# Mutating an antibody Fv against a Ferrimicrobium helix-turn-helix protein

The target was a helix-turn-helix domain-containing protein from Ferrimicrobium.

Target sequence: MTPTTPQTNPAPSDTIEAPPAGILLDIDEAATALRISRSRLFQLVSSGQLLSVKLGRRRLFRRADLEAFASALAPTPPAKGSRVRTSGSMR

Starting Fv, numbered sequentially along each chain: VH: QVQLVQSGAEVKKPGASVKVSCKASGYTFLDSTIHWVRQAPGQGLEWMGYISANFGIINYHQNFKDRVTMTRDTSISTAYMELSRLRSDDTAVYYCARRSTDYDDPDPFDPWGQGTTVTVSS VL: DIVMSQSPSSLSASVGDRVTITCKSSQSLYSELEDEIELAWYQQKPGKSPKLLIYWASNRASGVPDRFSGSGSGTDFTLTISSLQPEDFATYYCQQEYEGYTFGQGTKLEIK

All structures and binding outcomes here were predicted by computation, not measured.

Variant 1. The predicted outcome for L:E34Y, L:E36W and L:W56E, with the starting Fv as parent, was a loss of binding. (L: and H: mark the binder's light and heavy chains; target residues carry no prefix.) In the parent, L:Glu34 and L:Glu36 of CDR-L1 formed salt bridges with Arg58 and Arg57 respectively, and L:Trp56 lay against Arg57. The variant could not be placed reliably, perhaps because two acids facing this basic patch had become bulky aromatics.

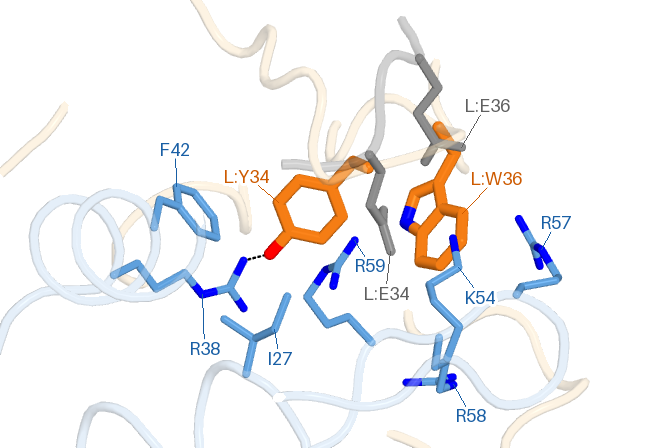
L:E34Y and L:E36W near target Arg57, Arg58 and Arg59, with old side chains gray, new ones orange and target residues blue. Throughout, dashed lines are the polar contacts of just the one model drawn; the text goes by what most predictions agree on, which may be fewer bonds.

Variant 2. Judged against the parent, the modelled hold of the H:Y50A and H:I57D variant was far looser. In CDR-H2, H:Tyr50 had hydrogen-bonded to Asp28 and Thr32, while H:Ile57 rested against Glu29 and Thr32. No dependable structure emerged for the new complex. Alanine presumably left a gap, and aspartate would have brought negative charge to an already acidic helix.

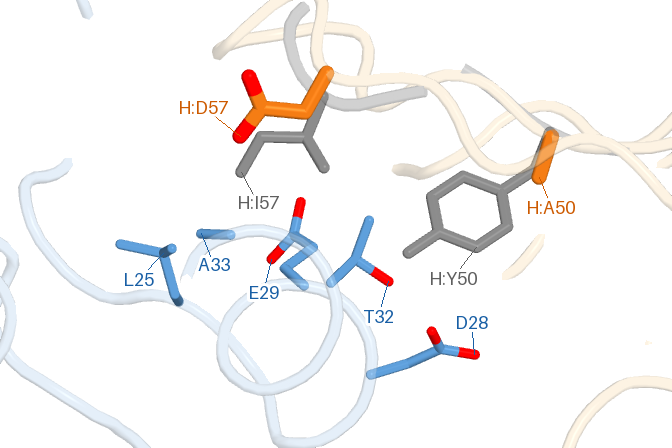
H:I57D and H:Y50A, laid onto the parent's pose, beside Asp28, Glu29 and Thr32.

Variant 3. With H:D102E, L:D35Q and L:E38W, binding was predicted to be comparable, and the parent was kept. H:Glu102 preserved a hydrogen bond to Arg58 through its backbone, and position L:35 made no lasting contact in either form. L:Trp38 traded a salt bridge with target Arg38 for packing against Ile27. The binder shifted on the target, and the gains and losses apparently cancelled.

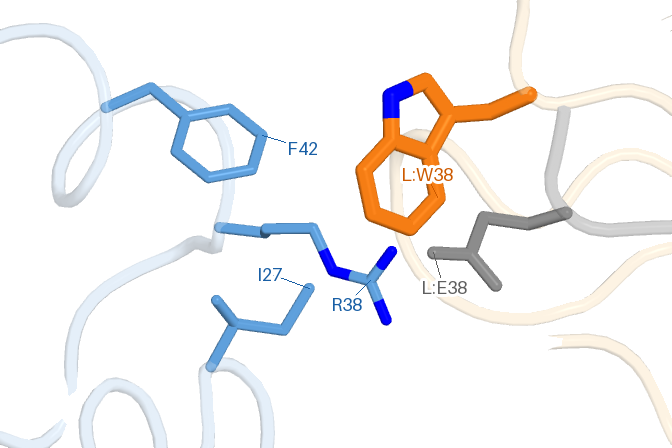
L:E38W with target Ile27, Arg38 and Phe42.

Variant 4. In this binder, H:F55P with L:S31I reduced predicted binding. H:Phe55 of CDR-H2 had covered Glu29 and the largely nonpolar stretch from Gly22 to Leu25, and L:Ser31 had hydrogen-bonded to Arg38. The variant's placement was uncertain, but proline offers much less surface than a phenyl ring, and an isoleucine side chain cannot form hydrogen bonds.

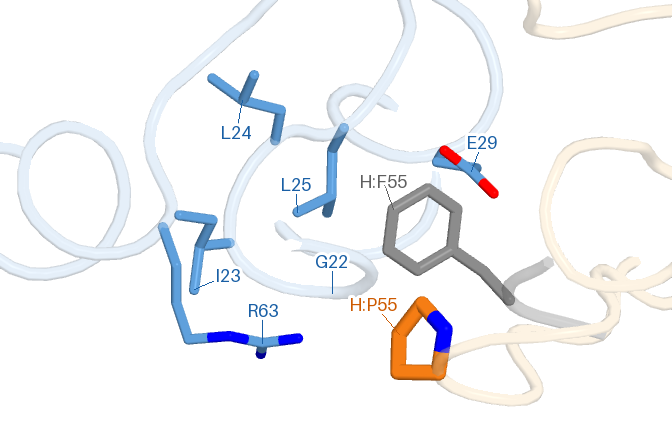
H:F55P beside Gly22, Ile23, Leu24, Leu25 and Glu29.

Variant 5. L:E34Y and L:Y101F rendered the modelled Fv far less potent at binding. L:Glu34 had both paired with Arg58 and hydrogen-bonded to the Arg59 backbone, while L:Tyr101 of CDR-L3 hydrogen-bonded to Asp28. Removing the carboxylate and the hydroxyl may have loosened two sites at once, though there was no trustworthy pose to confirm it.

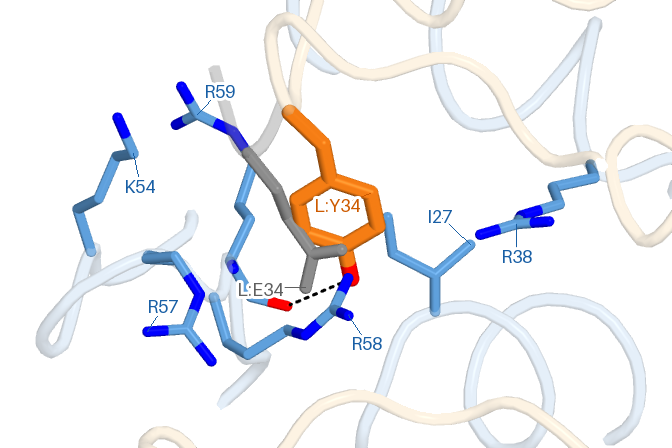
L:E34Y among Ile27, Arg57, Arg58 and Arg59.

Variant 6. In the model, H:F55M and H:S100Y appeared to leave the Fv worse at binding. Methionine reached Gly22 and Leu25 but lost the ring's contacts with Ile23, Leu24 and Glu29. H:Ser100 had only grazed Arg58, and tyrosine found no steady partner there. The salt bridge from L:Glu34 to Arg58 also disappeared. A flexible hydrophobic chain seemed an incomplete substitute for a broad ring.

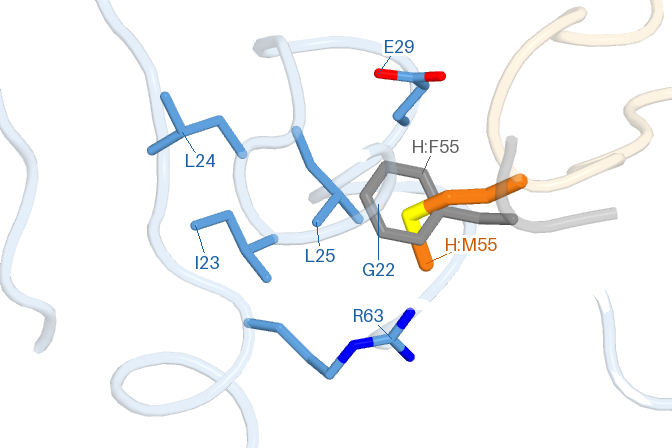
H:F55M with the Gly22 to Leu25 stretch and Glu29.

Variant 7. The computed result of L:S31L and L:L33F, relative to the parent, was a loss of binding. L:Leu33 had nestled among Ile27, Leu41, Phe42, Val45 and Arg59. Phenylalanine touched only Val45, Ser46 and Arg59, suggesting that it was too large to sit as leucine did. L:Leu31 leaned on Phe42 but gave up the serine's hydrogen bond to Arg38.

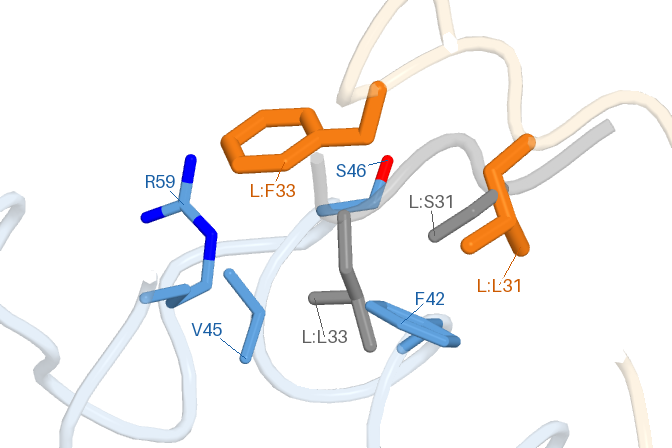
L:L33F and L:S31L near Phe42, Val45, Ser46 and Arg59, with the parent laid onto the new pose.

Variant 8. With H:Y50F and L:Y98D, the predicted hold was neither firmer nor looser, so the parent stayed. H:Phe50 lost the tyrosine's hydrogen bonds but still packed against Asp28, hinting that the ring mattered more than the hydroxyl. L:Asp98 only brushed Arg38, which L:Tyr98 had held by packing and a backbone hydrogen bond. A new bond from the H:Asp105 backbone to Arg58 may have compensated.

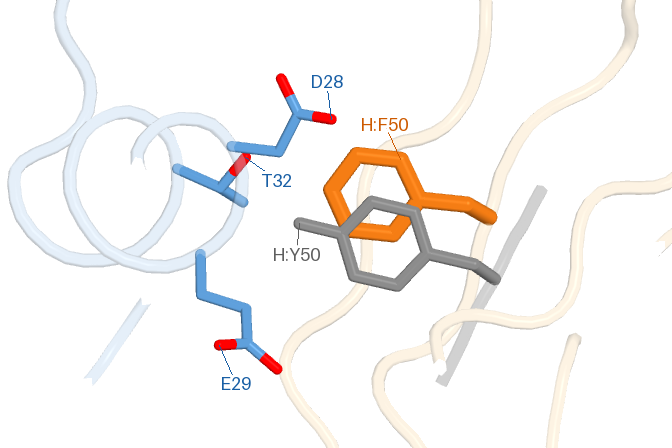
H:Y50F beside Asp28, Glu29 and Thr32.

Variant 9. Once H:D102Y and L:S31D were made, binding was expected to be better, and this variant became the parent. L:Asp31 turned a hydrogen bond with Arg38 into a salt bridge, adding complementary charge with little extra bulk. In CDR-H3, H:Tyr102 kept its backbone bond to Arg58, and H:Asp105 gained one. The new charge pair was a plausible cause, although neither mutation was tested alone.

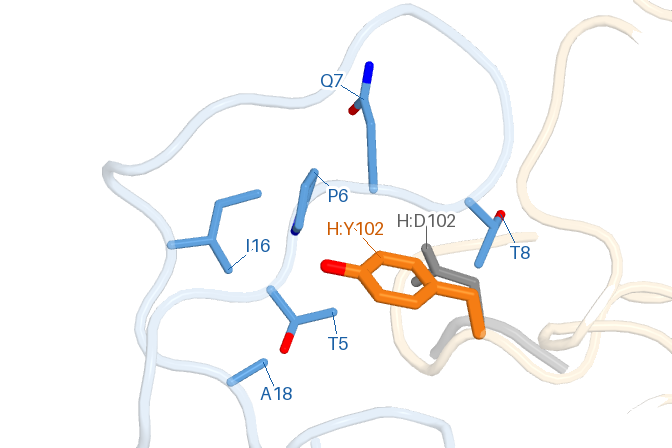
H:D102Y with Thr5, Pro6, Gln7, Thr8, Ile16 and Ala18, the earlier binder laid onto the new pose.

Variant 10. On the new parent, H:D31F with L:Y98H sharply reduced computed binding. H:Asp31 of CDR-H1 had made only glancing contact with Ala21, whereas L:Tyr98 packed against Arg38 and bonded to it through the backbone. No reliable pose was found. Since aspartate at L:98 had been tolerated in variant 8, the old contacts did not readily explain so large a drop.

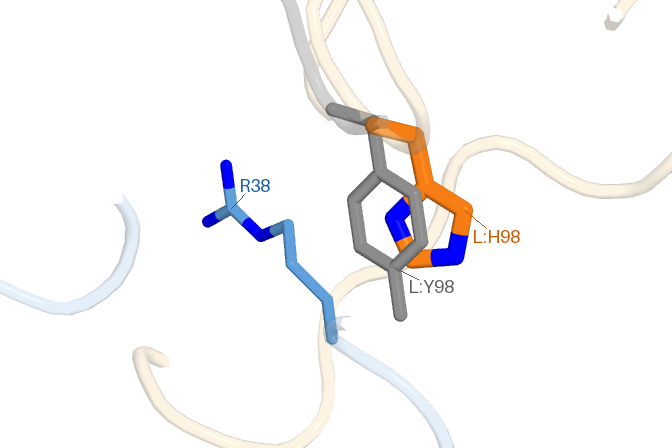
L:Y98H next to target Arg38.

Variant 11. L:E32Q and L:E38L made the Fv a more potent binder in the prediction, and both were carried forward. L:Gln32 kept the packing against Phe42. L:Glu38 had no stable target contact in this parent, whereas leucine packed against target Arg38. L:Tyr98 exchanged its backbone bond to Arg38 for a hydrogen bond to Ser39. Shedding two charges that had no partner on the target may have made CDR-L1 easier to bury.

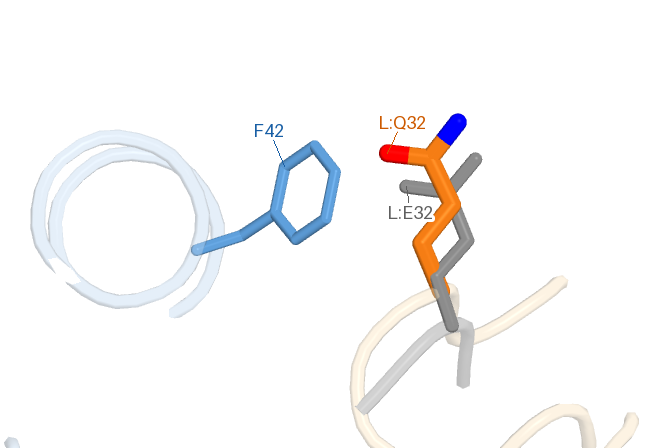
L:E32Q next to Phe42.

Variant 12. As modelled, H:Y50R and H:T101S left the Fv much worse at binding. H:Thr101 had merely skimmed Asp26, Glu29 and Arg58, so suspicion fell on the loss of H:Tyr50 from Asp28 and Thr32. The complex could not be modelled with confidence. Arginine's charge suits an acidic helix in principle, but it probably could not reproduce the ring's fit.

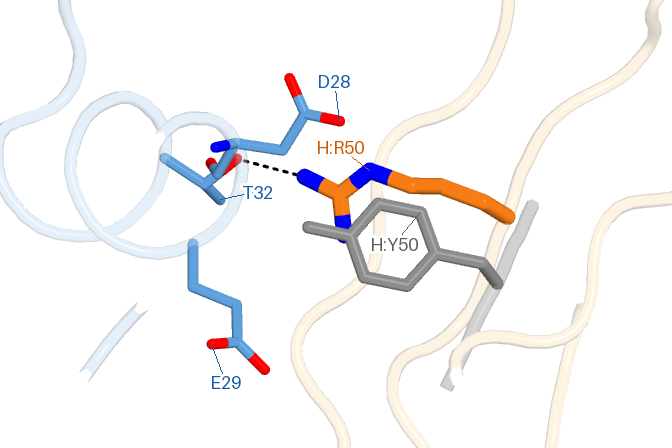
H:Y50R with Asp28, Glu29 and Thr32.

Variant 13. The predicted outcome for H:R99K and L:Y101G was a wash, and neither was kept. H:Arg99 of CDR-H3 had formed a salt bridge with Asp26. Lysine paired instead with Asp28, which had lost its contacts with L:Tyr101. That switch and a new bond from the H:Ser100 backbone to Arg58 may have offset the missing tyrosine.

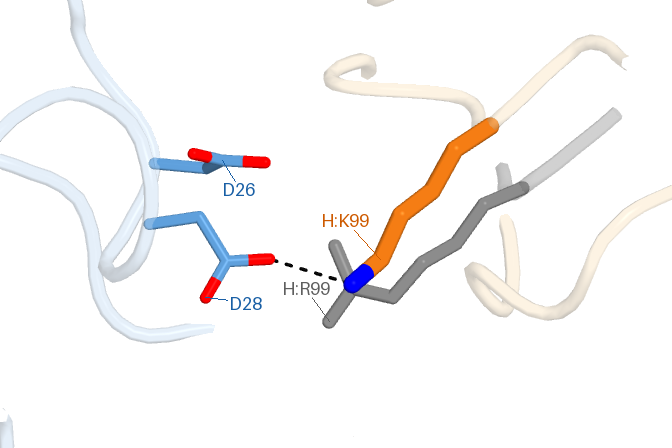
H:R99K with Asp26 and Asp28.

Variant 14. Compared with the parent, the H:S52T and H:R99E variant had a far looser predicted grip. H:Ser52 had hydrogen-bonded to Glu29, and H:Arg99 had paired with Asp26. Although the new arrangement was unresolved, glutamate would be expected to repel Asp26 and Asp28. Threonine's extra methyl group might also have crowded Glu29.

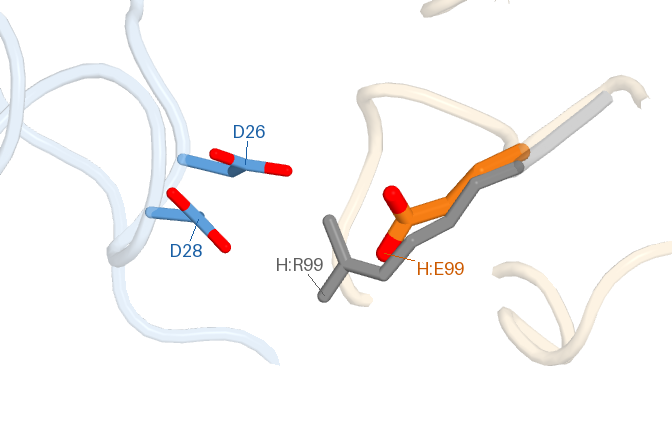
H:R99E, laid onto the parent's pose, near Asp26 and Asp28.

Variant 15. With H:I57A and L:D31E, binding was computed to be far poorer. Alanine removed most of the side chain that had rested on Glu29 and Thr32. Glutamate retained the charge of L:Asp31, but its extra length may have spoiled the geometry of the salt bridge to Arg38. No convincing pose emerged, and either mutation could have been responsible.

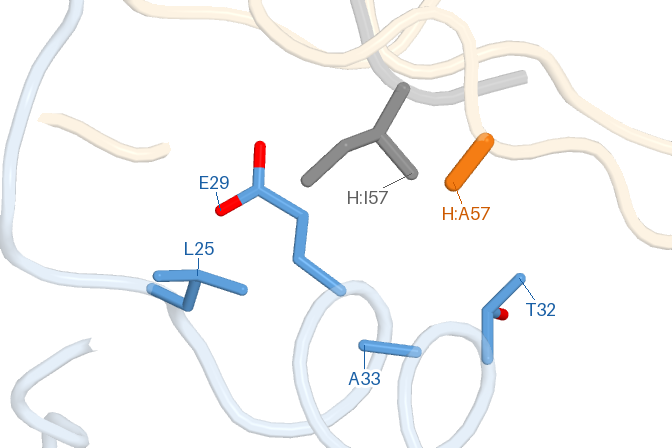
H:I57A near Leu25, Glu29, Thr32 and Ala33.

Variant 16. Together, H:Y50S and H:Y103N greatly reduced predicted binding. H:Tyr103 of CDR-H3 had lain against Leu55 and Arg58 on the target's strands, and H:Tyr50 against Asp28 on the helix. The variant had no well-defined placement. Two small polar side chains probably could not replace the packing surface of two rings.

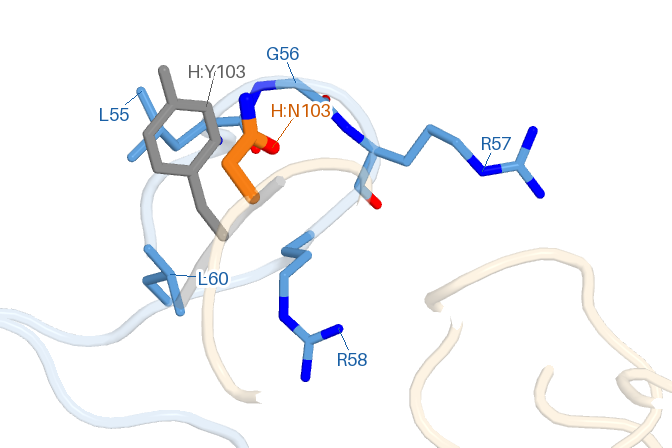
H:Y103N near Leu55, Arg57, Arg58 and Leu60.

Variant 17. H:N59E and H:Y103I rendered the binder less potent in the model. H:Glu59 hydrogen-bonded to Thr32, which asparagine had scarcely reached, and H:Ile103 still touched Leu55 and Arg58. Elsewhere, however, H:Tyr50 lost a hydrogen bond to Asp28, H:Arg99 moved from Asp26 to Asp28, and the L:Glu34 salt bridge moved from Arg58 to Arg57. The local contacts did not explain the loss, though this wider rearrangement might.

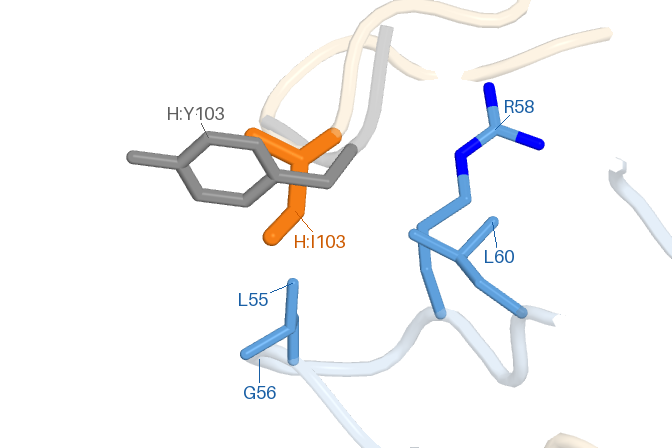
H:Y103I with Leu55, Gly56, Arg58 and Leu60.

Variant 18. In the model, H:R99K, L:N59T and L:E97L appeared to leave the Fv better at binding, and all three were kept. H:Lys99 maintained the salt bridge to Asp26, despite lying near the like-charged Arg58. Before and after, position L:59 had no steady contact and L:97 only grazed Arg38. The backbones of H:Ser100 and L:Tyr98 gained bonds to Arg58 and Arg38 respectively, while CDR-L3 lost two other hydrogen bonds. These contacts pointed to no single cause.

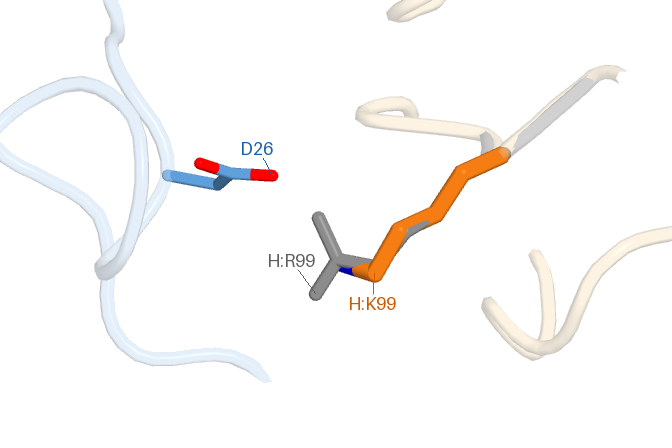
H:R99K beside Asp26, with the earlier binder laid onto the new pose.

The best design was variant 18, which carried H:R99K, H:D102Y, L:S31D, L:E32Q, L:E38L, L:N59T and L:E97L. It was predicted to bind far better than the starting Fv, with a confidently modelled interface.

Final sequence: VH: QVQLVQSGAEVKKPGASVKVSCKASGYTFLDSTIHWVRQAPGQGLEWMGYISANFGIINYHQNFKDRVTMTRDTSISTAYMELSRLRSDDTAVYYCARKSTYYDDPDPFDPWGQGTTVTVSS VL: DIVMSQSPSSLSASVGDRVTITCKSSQSLYDQLEDEILLAWYQQKPGKSPKLLIYWASTRASGVPDRFSGSGSGTDFTLTISSLQPEDFATYYCQQLYEGYTFGQGTKLEIK

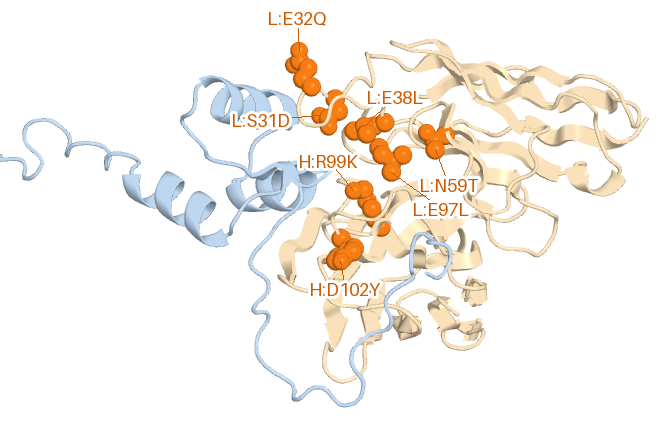
The whole final complex, with the target pale blue, the binder pale orange and side chains that differ from the start as orange spheres.

Around the target's acidic Asp26, Asp28 and Glu29, the predictions favored lysine or arginine at H:99, an aromatic ring at H:50, and the hydrogen-bonding H:Ser52. Alongside them, H:Phe55 and H:Ile57 supplied nonpolar bulk. The basic patch was best served by well-placed acids: L:Asp31 for Arg38, L:Glu36 for Arg57, and L:Glu34 and H:Asp107 for Arg58, which also bonded to the CDR-H3 backbone. L:Leu33 fitted the hydrophobic cluster around Leu41 and Phe42, while H:Tyr103, L:Trp56 and L:Tyr98 laid rings against the arginines. Glutamates without a steady salt bridge to the target, at L:32, L:38 and L:97, gave way to neutral residues in the improved variants.

The predictions disfavored variants with an acid at H:57 or H:99, a much smaller side chain at H:57, or no aromatic ring at H:50, H:55 or H:103. They also disfavored aromatics at L:33 or L:34, and hydrophobic or longer side chains at L:31. Because every variant combined mutations, each of these single-position preferences remained an inference.